A tryptophan in a loop marked one edge of the site on this target, an archaeal biotin carboxylation domain-containing protein. Beside it lay a helical surface of mixed hydrophobic and charged residues, and a strand bearing a glutamate and an arginine.

The target sequence was: MTITQEEVKIRGHAIEVRINAENPWTLEPSPGRVWECIWPGGQGVRIDSHIHTGYDVPASFDSLLAKIIIWAPTRNGAIKKMIATLDEVILTGLDTLIPLHKKILNEEDFRNKEITIKYLEEHPKLITRGV

The starting nanobody, numbered sequentially along its chain, was: QVQLVESGGGVVQAGGSLRLSCAASGSDFTVIRMAWYRQAPGNVRRLVAAIVVYSGVLNYEDSVRGRFTISRDNAENTVSLQMNSLKPEDTAIYYCNVRAILISTAAEIYSWGQGTQVTVSS

Co-folded model of the target and the binder:
């Protein structure tokens, strides 16, 4: 069976979070040295990152450490998988936005927002790669 | 997209008050930070006041502390800046800034208003 680009759009939902080196509650930059960096894996989990154990994160306005992209057949499944993935990240030595992302993903407004299959068909970039 | 609508600027005498307002419109995002910046002629844009939505943390530039109050209306995604005891050095273009997360994809958005002029005369 051949899966077209439109059929791929119908079958999935993707969520992308940016893991910045910032305090999650003040949103102030958190430069420093990465002591531990262990990324989880799994089906539908993609992590784009340049950092590793021992990396020195400079002070900057946008100190992006990683993008985590989760794909799942349903939006609720993608949200649950993202939360589980964020729980499995081991990233120490500085503050990150991971706790903020987990809080947002657990909010009722975020979790209960329904996205129709028609929306995914109209925005194919969400299935293949986020912003 | 996040659209920002600023209002409340104008001309006021020293010692007077103004209230700036900025409404973030759209239903596809959650706001994580709202802020006011200002830019005086010949200077860089600088933070005046900010509110971090999820913690309630407030930040103020030292020169406005005690005179300006930032506040937020959760129901309408509106941030206001109450400016009291205005001084001529407060004269600047004031910009609303919003940092948000898209509900559909969790992607980050940074958005700026077009700015509103505040002029404080002696």
């Amino acid at each position: 069976m051949t899966i077209t680009q439109e059929e791929v759009k119908i079958r999935g939902h993707a969520i992308e979070v940016r893991i910045n080196a910032e305090n999650p509650w003040t949103l102030e930059p958190s430069p420093g040295r990465v002591w531990e960096c262990i990324w989880p894996g799994g089906q539908g989990v993609r992590i784009d990152s340049h950092i590793h154990t021992g990396y020195d994160v400079p002070a900057s306005f946008d100190s992006l450490l990683a993008k985590i992209i989760i794909w799942a057949p349903t939006r609720n499944g993608a949200i649950k998988k993202m939360i589980a993935t964020l729980d499995e990240v081991i990233l120490t030595g500085l503050d990150t936005l991971i706790p903020l992302h987990k809080k947002i993903l657990n909010e009722e407004d975020f979790r209960n927002k329904e996205i129709t299959i028609k929306y995914l068909e109209e925005h194919p970039k969400l299935i293949t790669r986020g912003v | 997209q996040v659209q920002l609508v600023e209002s409340g600027g104008g001309v006021v005498q020293a010692g007077g008050s103004l209230r700036l307002s900025c409404a973030a419109s759209g239903s596809d995002f959650t706001v994580i930070r709202m802020a006011w910046y200002r830019q005086a002629p010949g200077n860089v844009r600088r933070l005046v006041a900010a509110i971090v939505v999820y913690s309630g943390v407030l930040n103020y530039e030292d020169s406005v502390r005690g005179r300006f109050t930032i506040s937020r209306d959760n129901a309408e995604n509106t941030v206001s800046l109450q400016m009291n005891s205005l001084k001529p050095e407060d004269t600047a273009i004031y910009y609303c800034n919003v940092r948000a997360i898209l509900i559909s994809t969790a992607a980050e958005i940074y958005s700026w208003g077009q700015g509103t002029q505040v002029t404080v005369s002696s």

All structures and outcomes here were computed, and none was measured in a laboratory.

At the start, CDR2 lay against the target's Trp25 to Leu27 loop and its helix from Leu100 to Glu107. CDR1 reached target Leu27 and Lys113, while CDR3 paired with the backbone of target Glu16 and formed salt bridges with Arg18 and Glu22.

The first trial, A107R, replaced a CDR3 alanine that only grazed target Glu16. Predicted binding was essentially unchanged, and the starting design remained the current lead. Despite its complementary charge, the arginine also only grazed Glu16 and formed no salt bridge.

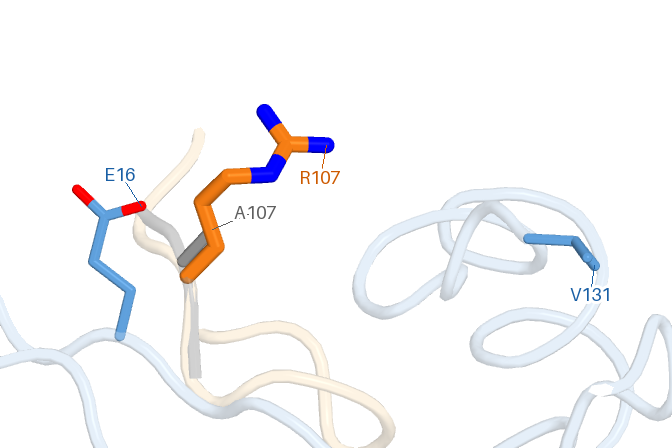
A107R is shown near target Glu16 and Val131, with the old side chain gray, the new one orange and target residues blue. Each close-up shows one of several predicted models, with close polar atoms joined by dashes; the description keeps to bonds found in a majority of the models.

V31P changed a CDR1 valine that had no stable contact with the target. Predicted affinity rose, and this became the current lead. The proline made no stable contact either, but neighboring binder Thr30 now packed against target Ile104. Proline restricts the backbone, so it may have held the loop in a shape suited to the helix.

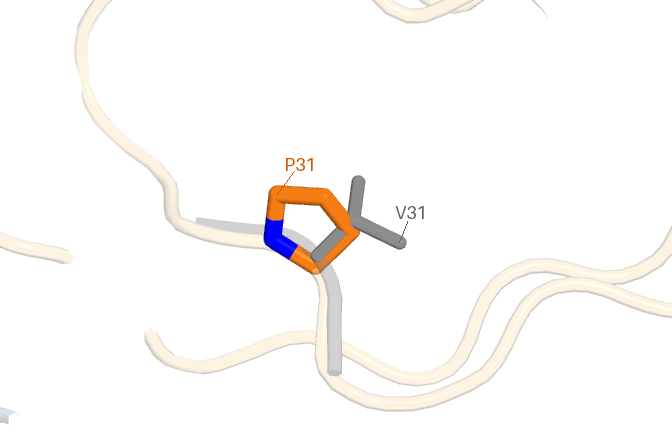
V31P is shown, with no target residue near enough to draw.

In CDR2, Y54D replaced a tyrosine that lay against target Leu100, Lys103, Ile104 and Glu107 and hydrogen-bonded to Glu107. The calculation disfavored it. The aspartate kept only Lys103, now with a salt bridge, while the pose shifted and binder Glu108 gained a hydrogen bond to target Asn20. These polar gains apparently could not replace a ring covering the helix.

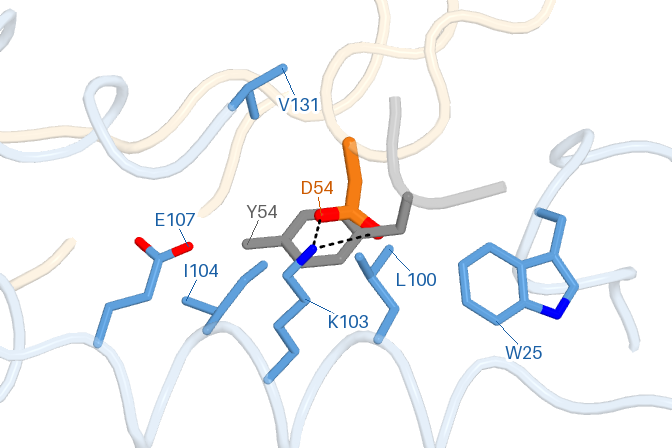
Y54D is shown with target Trp25, Leu100, Lys103, Ile104 and Glu107.

N59H+R99K changed a CDR2 asparagine that brushed target Glu28 and the CDR3 arginine paired with target Glu22. Predicted affinity fell sharply. The nanobody could no longer be placed reliably. Lysine keeps the charge but lacks arginine's reach and broad hydrogen-bonding group, which may have mattered, although the histidine could also have been responsible.

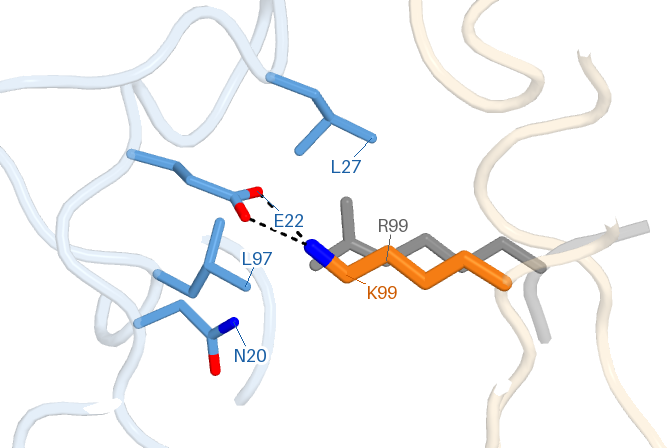
R99K is shown with target Asn20, Glu22, Leu27 and Leu97.

I32P+L102M altered a CDR1 isoleucine resting on target Leu100 and a CDR3 leucine in marginal contact with target Phe110. The pair was predicted to be severely damaging, and no dependable binding arrangement emerged. A second consecutive proline could have distorted CDR1 while removing hydrophobic contact, but the trial did not separate the two changes.

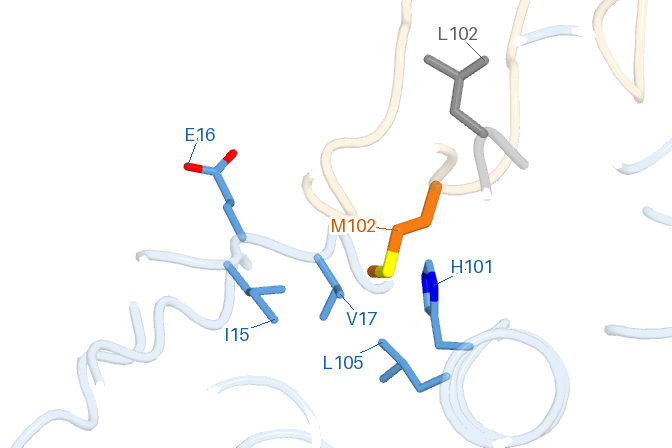
L102M is shown with target Ile15, Glu16, Val17, His101 and Leu105.

P31V+A107G restored valine at a CDR1 position with no lasting target contact and removed the CDR3 methyl group that skimmed target Glu16. Predicted binding was reduced. The pose shifted, though contacts at both positions stayed as before. Losing the proline and adding a glycine may have loosened the loops, consistent with the earlier result for V31P.

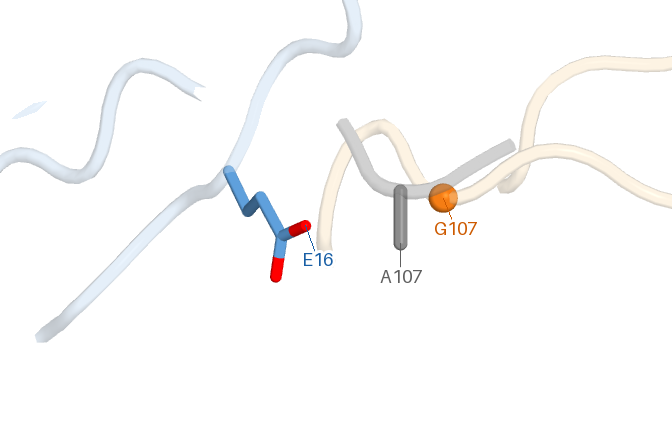
A107G is shown beside target Glu16.

Y54G+I103K removed the tyrosine covering the target helix and replaced a CDR3 isoleucine that packed against target Phe110 and Lys113, its backbone hydrogen-bonded to Arg75. This was expected to reduce affinity greatly. No reliable pose remained. Glycine offers no side chain for packing, and lysine would bring positive charge near target Arg75 and Lys113, so either could have contributed.

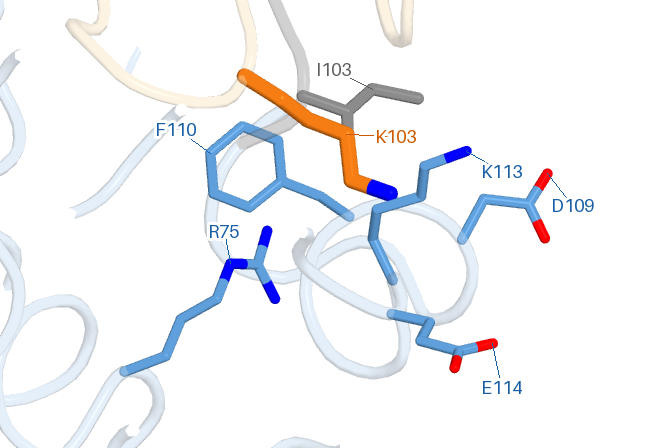
I103K is laid onto the earlier pose, near target Arg75, Phe110 and Lys113.

R33D+E108Q changed a CDR1 arginine lying against target Leu27 and the CDR3 glutamate that packed and formed a salt bridge with target Arg18. Predicted affinity fell. Both new residues kept their packing partners, and binder Ser104 met target Ile115 in a shifted pose, but the salt bridge was gone. Its loss was a plausible cause, although the charge reversal in CDR1 could have added to it.

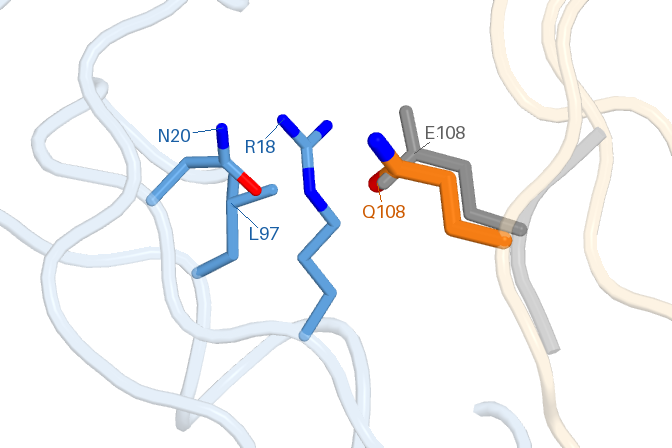
E108Q is shown with target Arg18, Asn20 and Leu97.

Within CDR3, I103V+A107Q shortened the isoleucine on target Phe110 and Lys113 and lengthened the alanine that grazed target Glu16. The calculation favored the pair, which joined Pro31 in the current lead. The pose shifted, with binder Val103 keeping both the packing and the backbone bond to target Arg75, and binder Gln107 hydrogen-bonding to Glu16. That new bond offered a likely explanation, though neither change was tested alone.

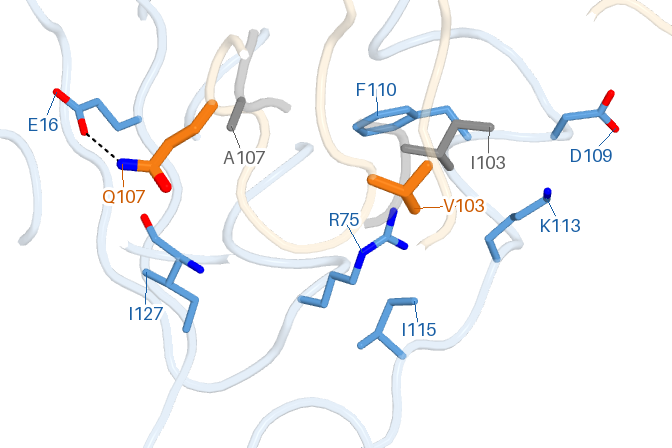
I103V+A107Q is shown with target Glu16, Arg75, Phe110 and Lys113.

S27W put a large aromatic residue in place of a CDR1 serine with no persistent target contact. Predicted binding was improved, and the change was carried into the current lead. The tryptophan found no persistent partner either, so the contacts did not explain the gain.

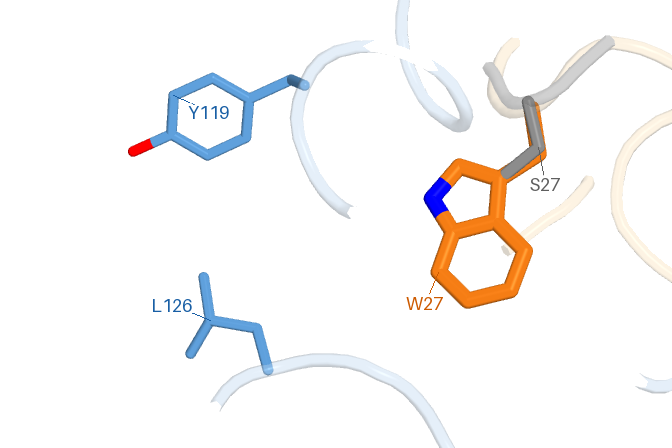
S27W is shown with target Tyr119 and Leu126.

Y54N+S104G replaced the CDR2 tyrosine, which by now touched target Trp25 as well as the helix, and a CDR3 serine lightly touching target Ile15 and Arg75. Predicted affinity dropped steeply, and the complex could not be modelled with confidence. Asparagine was probably too small to cover the tyrosine's surface, while glycine may also have made CDR3 more flexible.

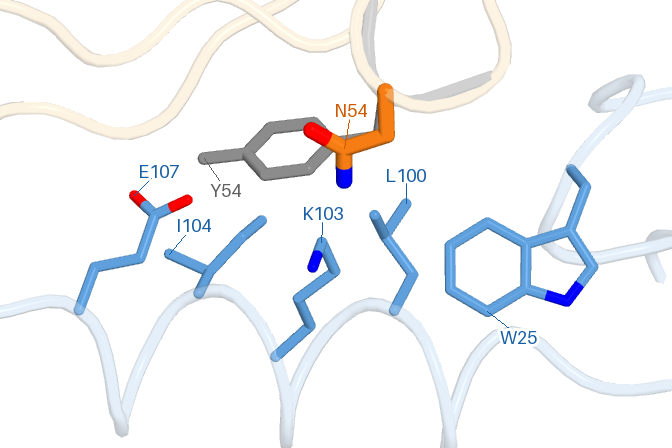
Y54N is laid onto the earlier pose, near target Trp25, Leu100, Lys103, Ile104 and Glu107.

I32W enlarged the CDR1 isoleucine that sat against target Leu100. It was strongly disfavored by the calculation. With no trustworthy pose, new contacts could not be read. Tryptophan is also hydrophobic, so the likely difficulty was fitting its wide, rigid ring into a space suited to isoleucine.

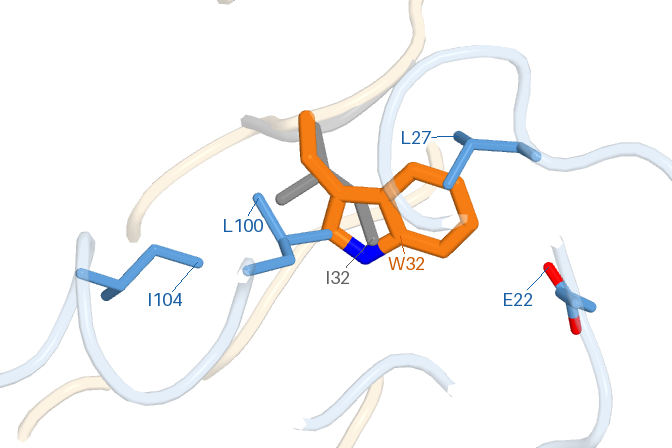
I32W is laid onto the earlier pose, near target Glu22, Leu27, Leu100 and Ile104.

V103I+E108D returned isoleucine to the CDR3 position on target Phe110 and Lys113 and shortened the glutamate paired with target Arg18. The combination was predicted to be damaging. Binder Ile103 kept the valine's contacts, Asp108 packed against Arg18 with the salt bridge intact, and binder Trp27 reached target His123. However, binder Gln107 lost its hydrogen bond to target Glu16, suggesting that small differences in side-chain length had disturbed the fit of CDR3.

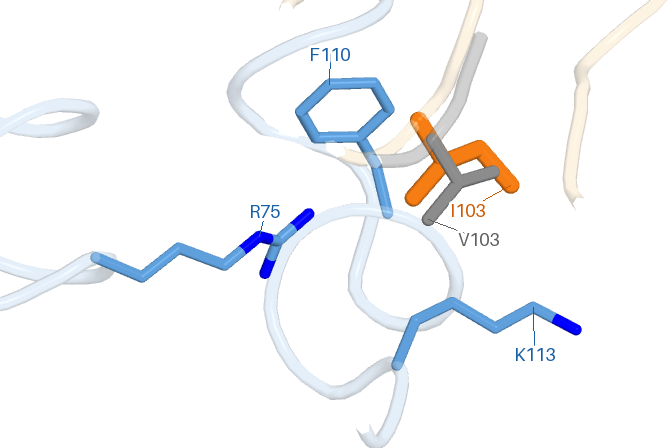
V103I is shown with target Arg75, Phe110 and Lys113.

V57Y+A106M enlarged two lightly engaged residues, a CDR2 valine near target Trp25 and a CDR3 alanine near target Ile15, Glu16, Val17, Leu105 and Phe110. Predicted binding was reduced. The tyrosine packed against target Thr26 and hydrogen-bonded to Glu28, and the methionine contacted target Ile15, Val17, Ile104, Leu105 and Phe110. Binder Thr30 also reached Phe110, but binder Tyr54 lost Trp25. That loss, or strain from the added bulk, may have outweighed the new contacts.

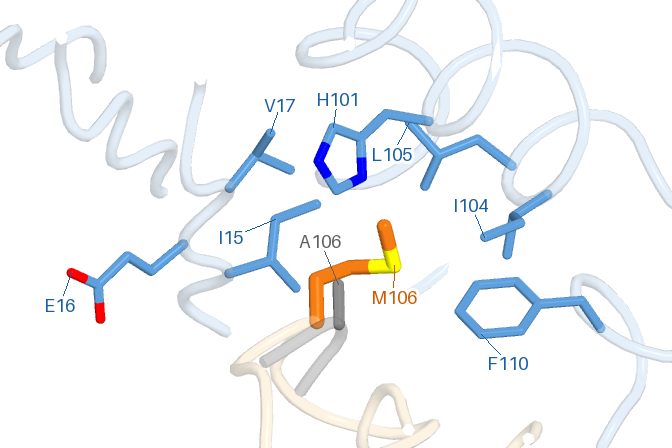
A106M is shown with target Ile15, Val17, Ile104, Leu105 and Phe110.

I32R exchanged the CDR1 isoleucine on target Leu100 for a long, charged side chain. Predicted affinity fell by a large margin, leaving no credible pose. Burying a charge against leucine would probably be costly, and the result agreed with the tryptophan trial in suggesting a need for a compact hydrophobic residue.

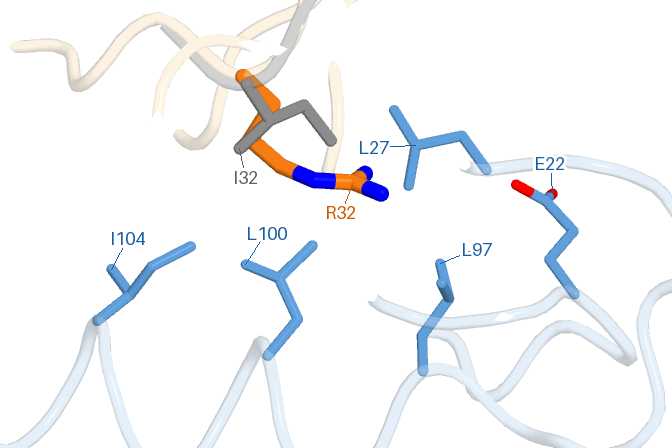
I32R is laid onto the earlier pose, near target Glu22, Leu27, Leu97, Leu100 and Ile104.

R99Y+T105W placed aromatic residues at two CDR3 positions, one forming the salt bridge to target Glu22 and the other pairing backbone to backbone with target Glu16. The calculation heavily disfavored this design and gave it no reliable placement. Tyrosine could not supply the arginine's charge, and tryptophan may have crowded the backbone pairing, but their separate effects were unknown.

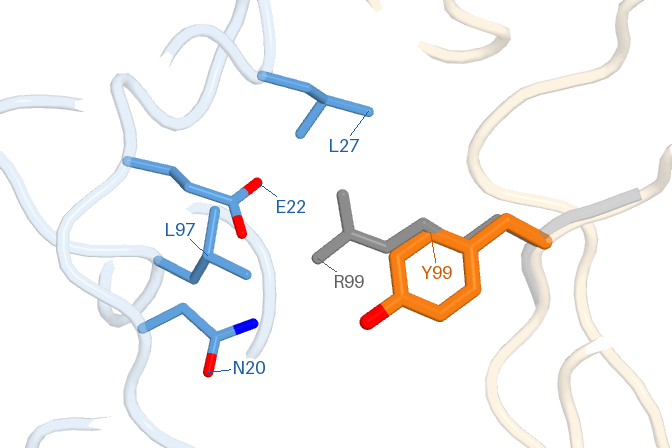
R99Y is shown with target Asn20, Glu22, Leu27 and Leu97.

V103F introduced a ring where the CDR3 valine met target Phe110 and Lys113. It was predicted to be tolerated, with no clear gain, so the current lead kept valine. Phenylalanine preserved that packing and the backbone bond to target Arg75. Elsewhere, binder Trp27 gained target Tyr119 and binder Tyr54 lost target Trp25. The position seemed open enough for hydrophobic residues of different sizes.

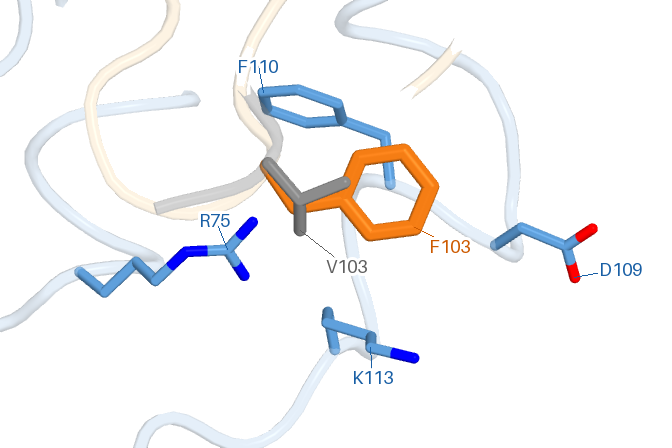
V103F is shown with target Arg75, Asp109, Phe110 and Lys113.

The best design overall carried S27W+V31P+I103V+A107Q. Its predicted binding was greatly improved over the start, and its interface was modelled with confidence.

Its sequence was: QVQLVESGGGVVQAGGSLRLSCAASGWDFTPIRMAWYRQAPGNVRRLVAAIVVYSGVLNYEDSVRGRFTISRDNAENTVSLQMNSLKPEDTAIYYCNVRAILVSTAQEIYSWGQGTQVTVSS

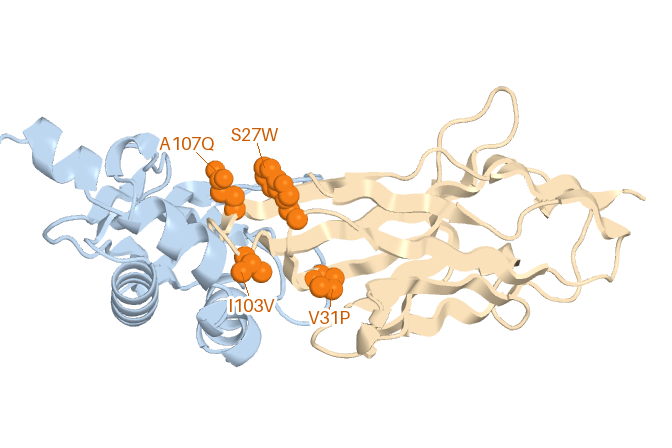
The whole final complex is shown with the target pale blue, the binder pale orange and side chains that differ from the start as orange spheres.

Against the target helix, the predictions favored tyrosine at binder position 54, spanning target Trp25, Leu100, Lys103 and Ile104 and hydrogen-bonding to Glu107. They also favored a compact hydrophobic residue, isoleucine, at binder position 32 against Leu100. Binder Arg33, Val52 and Ser55 covered the target's Trp25 loop, though their individual importance was untested. Binder Pro31 and Trp27 each improved predicted affinity without a stable contact of their own.

In CDR3, the favored arrangement paired binder Arg99 with target Glu22 and binder Glu108 with target Arg18. Target Glu16 was held by the backbone of binder Thr105 and by Gln107. These preferences came from paired changes and were correspondingly less certain. Binder position 103 accepted valine or phenylalanine against target Phe110 and Lys113, with its backbone bonded to Arg75.

The predictions argued against small or acidic replacements for binder Tyr54, bulky or positively charged residues at position 32, and combinations that altered either CDR3 salt-bridging residue, even when charge was conserved. Enlarging binder positions 57 and 106 together was also disfavored, despite the contacts it added.